The surface this binder covers is a largely helical patch, where aromatic and leucine side chains sit among charged ones and stretches of loop run along the edges. It belongs to a transcriptional regulator with an XRE-family HTH domain from Mucilaginibacter sp. SG538B.

Here is the target sequence: MGARKKAKPVTETEKEYFKRMGARLKFYRLLRGYTNYEAFANEFDFPRSTYGKYERGANITLLTLNRILKALEVEYDEFHSGLNSDSSD

And here is the starting binder, an antibody Fv: VH: EVQLVESGGGLVQPGGSLRLSCAASGFTISGYLMHWVRQAPGKGLEWVASINLKVNLTSYADSVKGRFTISADTSKNTAYLQMNSLRAEDTAVYYCARDTTFFKGTELLPKTDYWGQGTLVTVSS VL: DIQMTQSPSSLSASVGDRVTITCRASQSVEDWFAWYQQKPGSAPSLLIYSATYLQSGVPSRFSGSRSGTDFTLTISSLQPEDFATYYCQQTVRGLPRTFGQGTKVEIK

Every structure and outcome we discuss is computed, and none rests on a binding measurement. Numbering runs sequentially along each chain, and residues called heavy or light are the antibody's.

At the start, CDR-H3 lies along the target helix from Glu16 to Phe27 and reaches the tail around Ser88. CDR-H2 meets target Tyr28, Leu31, Arg32 and Glu78, while the light chain gathers around target Lys26 and Leu30.

## Mutant 1: heavy 105

Heavy Gly105→Ser renders the binder less potent in predicted binding. This CDR-H3 glycine hydrogen bonds through its backbone to target Arg20, and with serine the antibody cannot be placed reliably. Perhaps the loop needs glycine's backbone freedom, or has no room for a side chain. We keep the starting design.

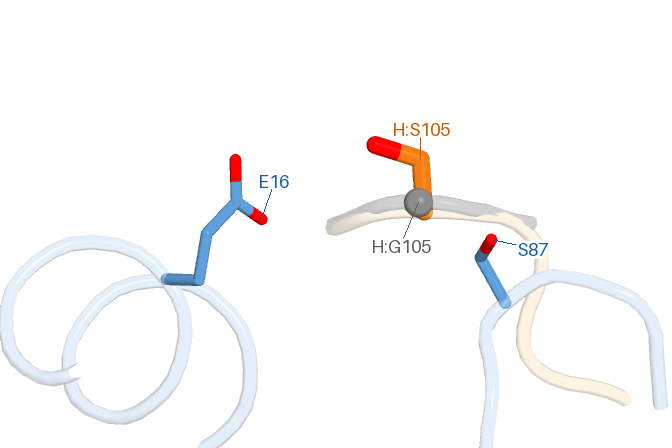
Heavy Gly105→Ser is shown near target Glu16 and Ser87, with the old residue gray, the new one orange and the target's residues blue. The close-ups each come from a single predicted structure, whose polar contacts are dashed; the text counts only contacts that most of the models share.

## Mutant 2: heavy 110, light 92

The variant with heavy Pro110→Trp and light Val92→Phe behaves as an improved binder in the prediction. Neither original residue touches the target consistently. Now the tryptophan in CDR-H3 rests against target Phe27, and the phenylalanine in CDR-L3 against target Leu30, although heavy Phe102 lets go of target Asp89. The larger rings plausibly cover hydrophobic surface that the short side chains could not reach. We cannot divide the credit, and both go forward.

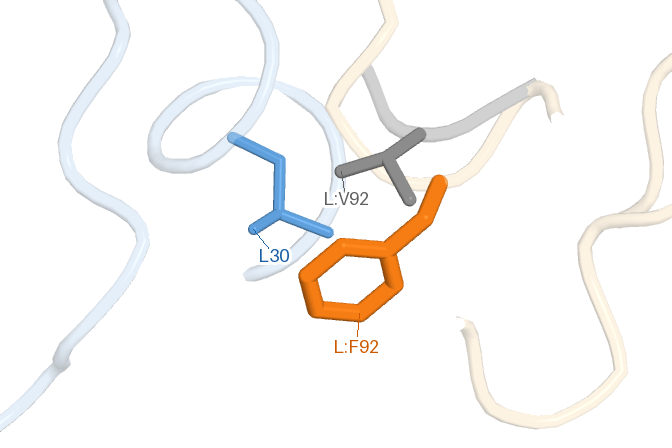
Light Val92→Phe is shown beside target Leu30.

## Mutant 3: heavy 57 and 101, light 92

According to the prediction, heavy Leu57→Arg, heavy Thr101→Tyr and light Phe92→Tyr make the binder far worse at holding the target. The old residues meet target Leu31, Phe27 and Leu30, respectively, and the mutant has no dependable binding geometry. Added charge or bulk may suit this hydrophobic strip poorly. We keep none of the three.

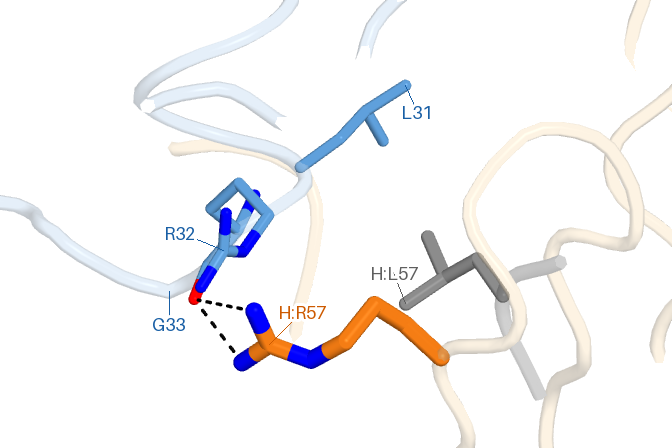
Heavy Leu57→Arg appears with target Leu31, Arg32 and Gly33.

## Mutant 4: light 92

Given light Phe92→Ile, predicted binding drops. Phenylalanine lies against target Leu30, whereas isoleucine only grazes target Thr35, and heavy Phe102 also loses target Ser88. Both side chains are hydrophobic, so the ring's reach and flat face seem to matter. Phenylalanine stays.

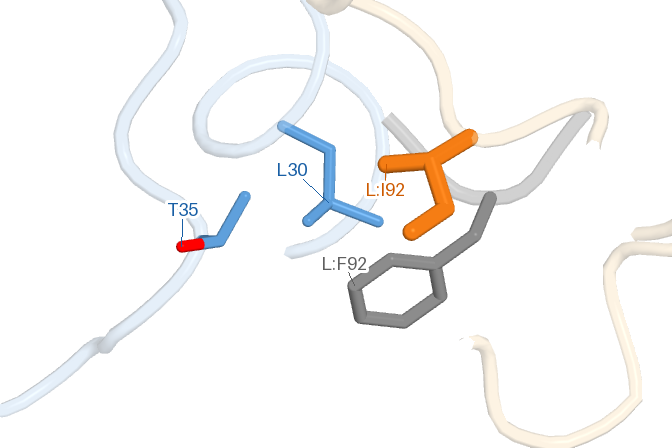
Light Phe92→Ile is drawn with target Leu30 and Thr35.

## Mutant 5: heavy 108

Heavy Leu108→Ile renders the binder far less potent in computed binding. This CDR-H3 leucine nestles among target Ala23, Arg24 and Phe27, and its isomer yields no convincing complex. Isoleucine branches right beside the backbone, which may crowd the helix or distort the loop. We leave it behind.

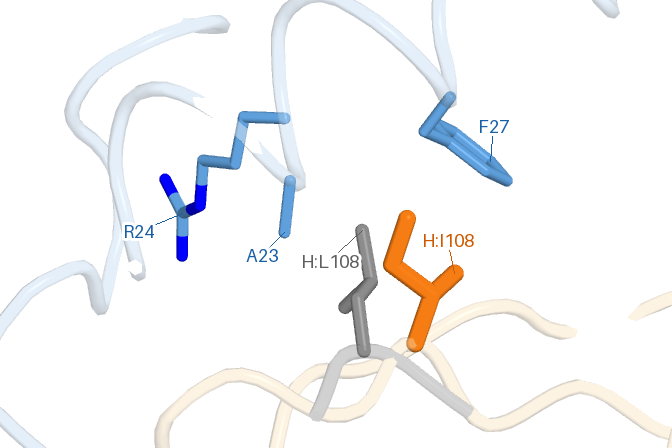
Heavy Leu108→Ile is shown with target Ala23, Arg24 and Phe27.

## Mutant 6: light 30

The light Glu30→Leu variant is predicted to behave as a severely compromised binder. The CDR-L1 glutamate forms a salt bridge with target Lys26. Leucine cannot pair with that charge, and the antibody's placement becomes uncertain, suggesting that the bridge helps anchor the light chain. Glutamate stays.

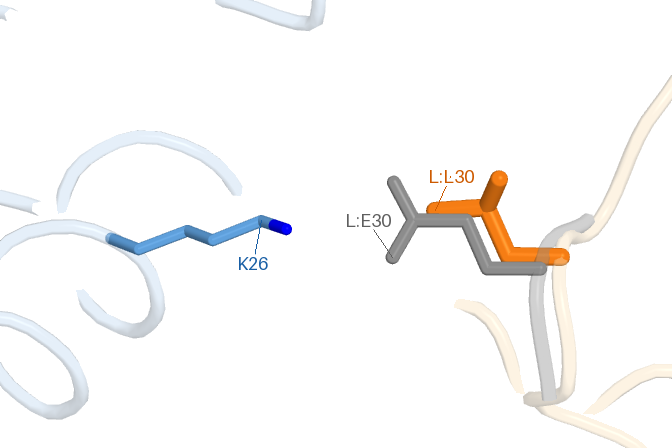
Light Glu30→Leu appears beside target Lys26.

## Mutant 7: heavy 57, 102 and 106

According to the prediction, heavy Leu57→Phe, Phe102→Arg and Thr106→Ile make the binder much worse at holding the target. They alter separate contacts, at target Leu31, at Ser88, and at Glu16 and Lys19, respectively. With no trustworthy structure for the mutant, we cannot tell which does the damage, and all are discarded.

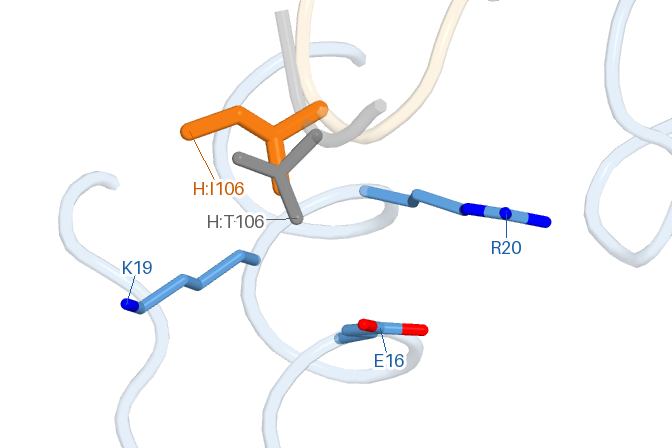
Heavy Thr106→Ile is drawn with target Glu16, Lys19 and Arg20.

## Mutant 8: heavy 57 and 101

With heavy Leu57→Arg and Thr101→Tyr, predicted binding drops steeply. The contacts with target Leu31 and Phe27 again give way to an unresolved complex. This is mutant 3 without its light-chain substitution, so the heavy pair is enough to cause a large loss. Arginine's charge or tyrosine's bulk could be responsible, and we take neither.

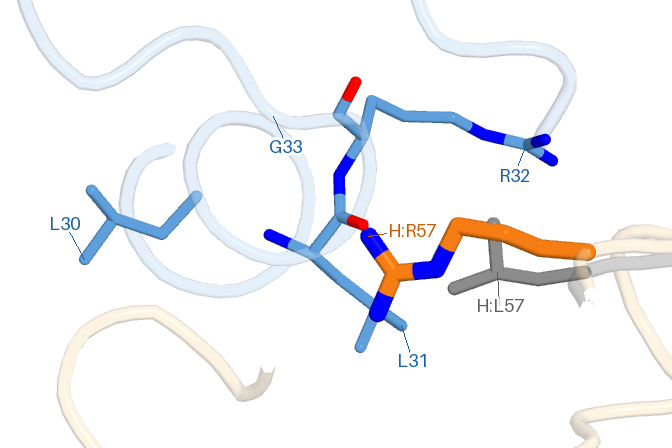
Heavy Leu57→Arg, with the mutant overlaid on the earlier design's pose, is shown near target Leu30, Leu31, Arg32 and Gly33.

## Mutant 9: heavy 54, 102 and 103

Heavy Lys54→Phe, Phe102→Tyr and Phe103→Tyr together render the binder far less potent in modelled binding. Beforehand, the lysine touches target Glu78, heavy Phe102 meets target Ser88, and heavy Phe103 meets target Arg20 and Leu83. Afterwards, no clear arrangement emerges. Removing a positive charge beside a glutamate could hurt, as could an awkwardly placed hydroxyl, but this mutant cannot separate them. The set is dropped.

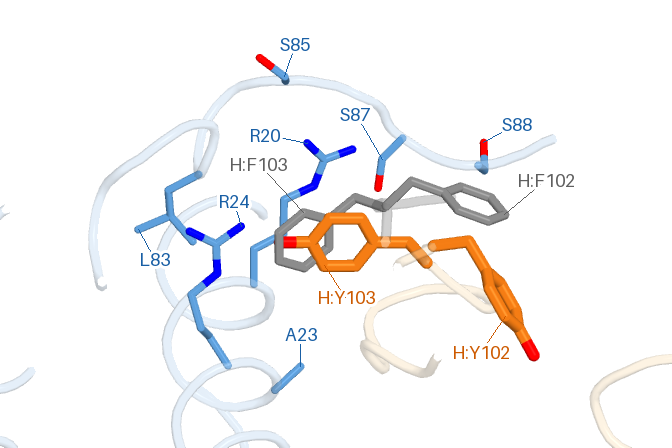
Heavy Phe102→Tyr and Phe103→Tyr appear with target residues including Arg20, Arg24, Leu83 and Ser88.

## Mutant 10: heavy 57 and 105, light 92

The variant carrying heavy Leu57→Asn, heavy Gly105→Tyr and light Phe92→Leu behaves as a badly compromised binder in the prediction. It puts a polar group where leucine meets target Leu31, a ring where glycine bonds to target Arg20, and a smaller side chain by target Leu30. Any of these might explain why it finds no settled position. The best design so far remains mutant 2.

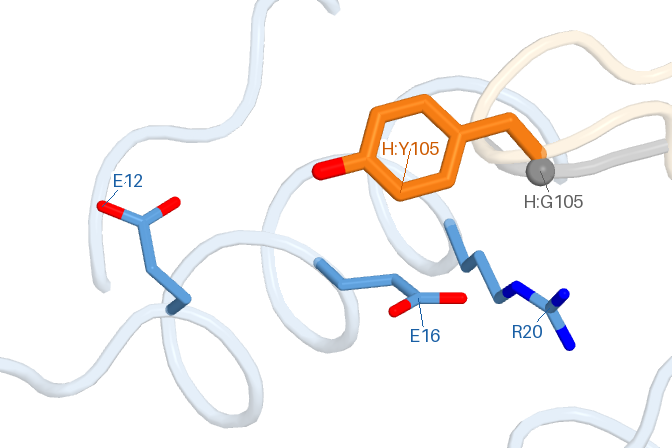
Heavy Gly105→Tyr is shown with target Glu12, Glu16 and Arg20.

## Mutant 11: heavy 106

According to the prediction, heavy Thr106→Ser makes the binder no better or worse at holding the target. Serine touches target Glu16 and Lys19 just as threonine does, so the methyl group appears to add little at this charged edge. With no clear gain, threonine stays.

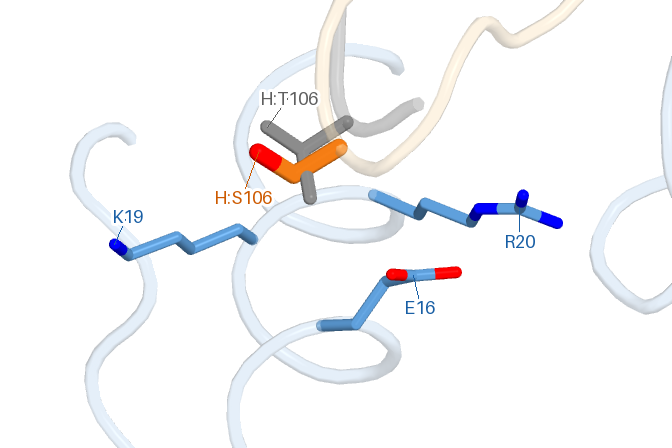
Heavy Thr106→Ser is drawn with target Glu16, Lys19 and Arg20.

## Mutant 12: heavy 55 and 108, light 32

Given heavy Val55→Leu, heavy Leu108→Phe and light Trp32→Tyr, predicted binding rises. Heavy Leu55 keeps valine's contact with target Tyr28 and its backbone hydrogen bond to target Arg32, and also reaches target Glu78. At heavy 108, the side chain stays on target Phe27 but trades Ala23 and Arg24 for Lys26 and Leu30. Light Trp32 has no consistent contact by this stage, whereas tyrosine lies against target Lys26 and Leu30.

CDR-H3 adjusts as well. Heavy Phe103 moves from target Arg20 and Leu83 to Arg24 and Phe27, heavy Phe102 regains target Asp89, and heavy Gly105 loses its bond to target Arg20. Fuller packing around the middle of the helix may outweigh those losses, though no substitution is tested alone. All three enter the best design so far.

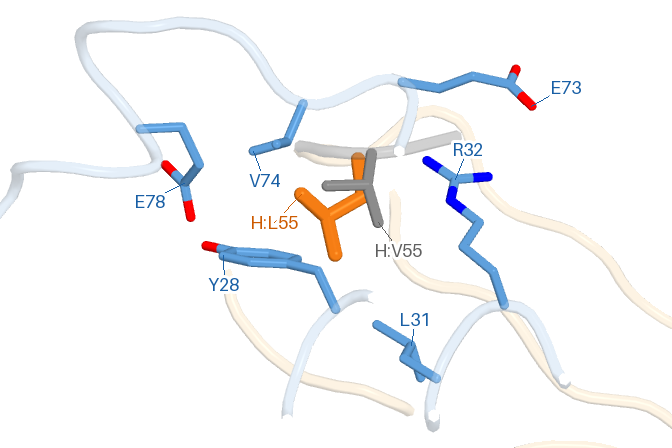
Heavy Val55→Leu appears with target residues including Tyr28, Arg32 and Glu78.

## Mutant 13: light 94

Light Gly94→Ala renders the binder neither more nor less potent in predicted binding. Glycine's backbone hydrogen bonds to that of target Leu30. Alanine merely brushes target Leu30 and Leu31, and light Arg93 loses target Gly33. The contacts do not explain why this costs so little. We keep glycine.

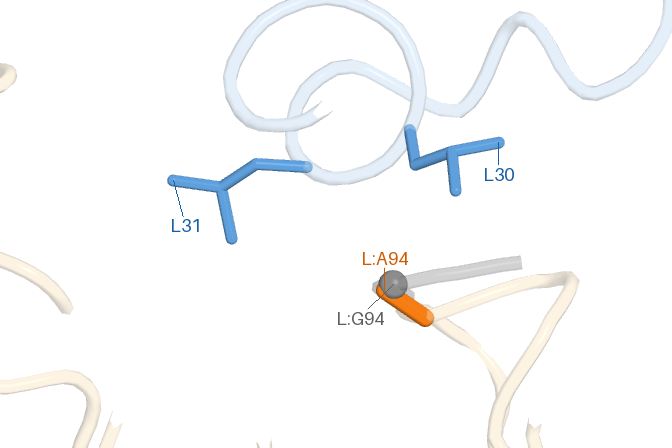
Light Gly94→Ala is shown beside target Leu30 and Leu31.

## Mutant 14: heavy 103

The heavy Phe103→Tyr variant behaves as a greatly improved binder in the prediction. Phenylalanine sits against target Ala23, Arg24 and Phe27, with its backbone bonded to target Ser87. Tyrosine instead lies against target Arg20, Arg24 and Leu83, and hydrogen bonds to both Arg24 and the backbone of Arg20. The likely advantage is that its ring can cover the arginines' hydrocarbon stems while its hydroxyl finds polar partners.

Nearby, heavy Gly105 recovers its bond to target Arg20, and heavy Thr106 regains target Glu16. Heavy Leu55 exchanges target Glu78 for Val74, while heavy Phe102 and Phe108 lose target Ser87 and Lys26, respectively. We carry tyrosine forward. Notice that it is also in mutant 9, whose loss therefore probably reflects its companions or the earlier background.

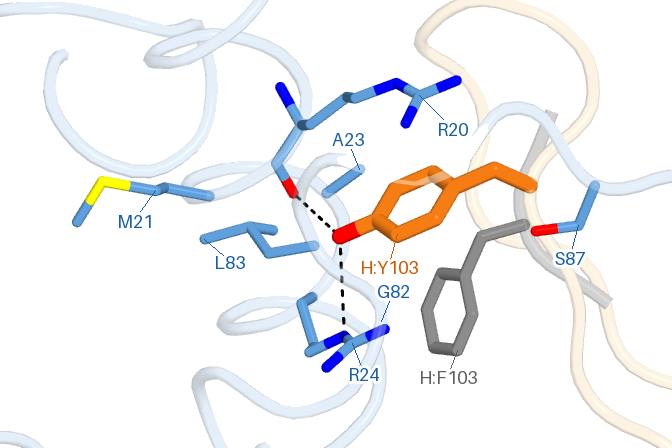
Heavy Phe103→Tyr is drawn with target residues including Arg20, Arg24, Leu83 and Ser87.

## Mutant 15: heavy 103

According to the prediction, heavy Tyr103→Asp makes the binder far worse at holding the target. Tyrosine's network with target Arg20, Arg24 and Leu83 gives way to an ill-defined complex. You might expect an acid to suit the arginines, but aspartate is short and has no ring, and charge apparently cannot compensate. Tyrosine stays.

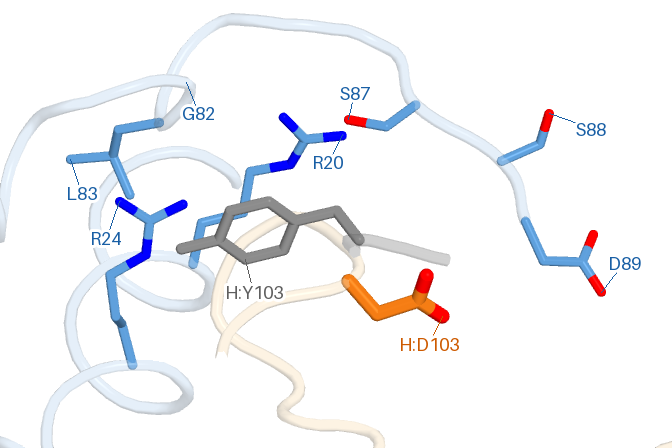
Heavy Tyr103→Asp, with the mutant overlaid on the earlier design's pose, appears with target residues including Arg20, Arg24 and Leu83.

## Mutant 16: heavy 33 and 55

With heavy Leu33→Asp and Leu55→Ile, computed binding drops. In CDR-H1, aspartate loses leucine's faint touch on target Leu31. Isoleucine keeps target Tyr28 and picks up Leu31, but gives up Val74 and the backbone bond to Arg32.

Elsewhere, heavy Asn52 reaches target Leu31 and heavy Lys54 forms a salt bridge with target Glu78, while heavy Thr106, heavy Trp110 and light Arg93 lose target Arg20, Leu30 and Thr35, respectively. The gains seem insufficient to offset the losses, or perhaps the new charge near a hydrophobic surface. Neither substitution is kept.

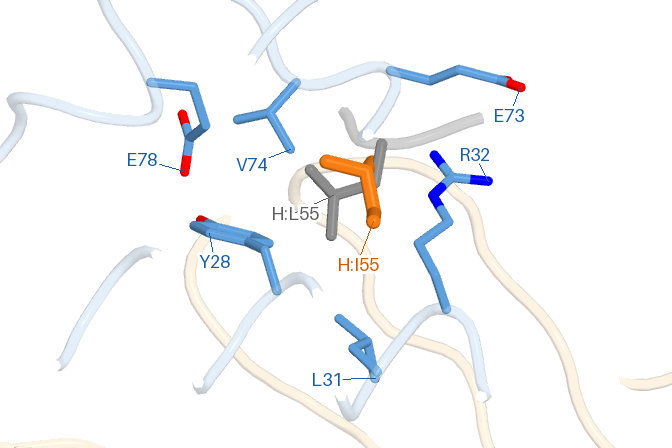
Heavy Leu55→Ile is shown with target residues including Tyr28, Leu31, Arg32 and Val74.

## Mutant 17: heavy 102, light 92

Heavy Phe102→Leu and light Phe92→Leu render the binder much less potent in predicted binding. The heavy leucine touches target Ser87 instead of Ser88 and Asp89, while the light leucine retains target Leu30 and Thr35. These modest changes hardly explain so large a loss, although leucine offers less surface than a ring. Both phenylalanines stay.

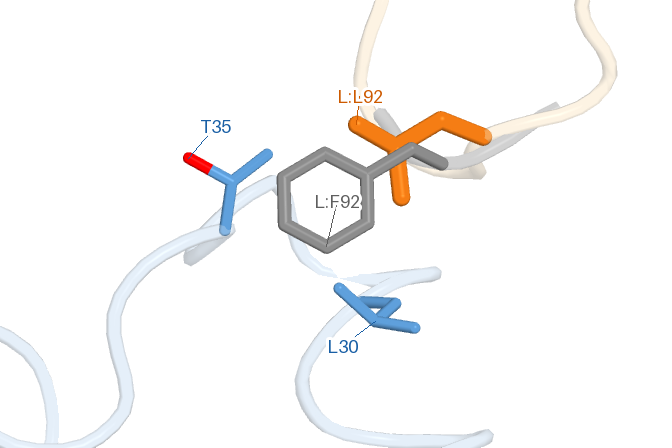
Light Phe92→Leu appears beside target Leu30 and Thr35.

## Mutant 18: heavy 57 and 105

The variant with heavy Leu57→Met and Gly105→Glu is predicted to behave as a seriously compromised binder. The contact with target Leu31 and the backbone bond to target Arg20 disappear, and neither new residue finds a lasting partner. The antibody shifts, and heavy Tyr103 loses its hydrogen bonds and its packing against target Arg24. A disturbed CDR-H3 would fit the other replacements of this glycine, though methionine may contribute. We keep neither.

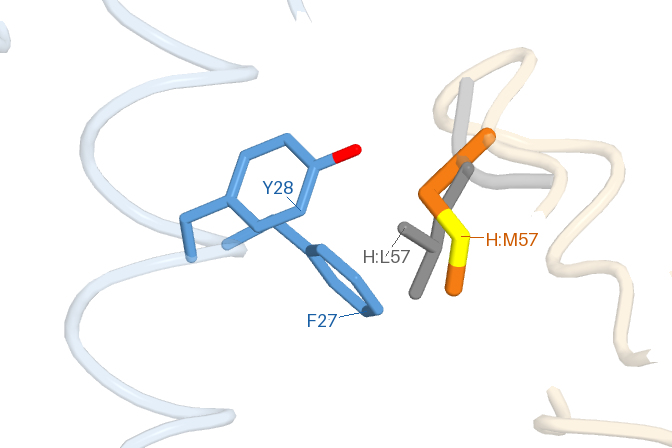
Heavy Leu57→Met, with the old binder overlaid on the new pose, is shown near target Phe27 and Tyr28.

## What this target wants

The best design overall is mutant 14, predicted to bind far better than the start. It carries heavy Val55→Leu, Phe103→Tyr, Leu108→Phe and Pro110→Trp, with light Trp32→Tyr and Val92→Phe.

Here is its sequence: VH: EVQLVESGGGLVQPGGSLRLSCAASGFTISGYLMHWVRQAPGKGLEWVASINLKLNLTSYADSVKGRFTISADTSKNTAYLQMNSLRAEDTAVYYCARDTTFYKGTEFLWKTDYWGQGTLVTVSS VL: DIQMTQSPSSLSASVGDRVTITCRASQSVEDYFAWYQQKPGSAPSLLIYSATYLQSGVPSRFSGSRSGTDFTLTISSLQPEDFATYYCQQTFRGLPRTFGQGTKVEIK

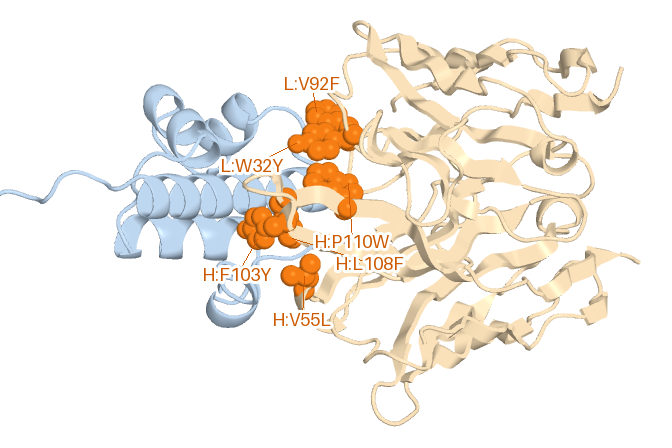
The whole final complex shows the target in pale blue and the binder in pale orange, with side chains that differ from the start as orange spheres.

The predictions favor aromatic cover over target Phe27 and Leu30, supplied by heavy Phe108 and Trp110 and light Tyr32 and Phe92. These arrive in groups, and only light Phe92 has support from a single substitution. Beside them, the favored design has leucines at heavy 55 and 57 against target Tyr28 and Leu31.

Around that center, the predictions favor well-placed polar groups: above all tyrosine at heavy 103, which both packs and hydrogen bonds at target Arg20 and Arg24, and glutamate at light 30, facing target Lys26. They also favor glycine at heavy 105, whose backbone bonds to target Arg20. At the tail, heavy Phe102, heavy Lys111 and light Tyr49 meet target Asp89 through packing, a salt bridge and a hydrogen bond, respectively.

Serine at heavy 106 and alanine at light 94 are tolerated. The predictions argue against isoleucine at heavy 108 or light 92, aspartate at heavy 103, leucine at light 30 and a side chain at heavy 105. Replacing heavy Leu57, Thr101 or Phe102 also looks risky, though that evidence comes only from combined substitutions.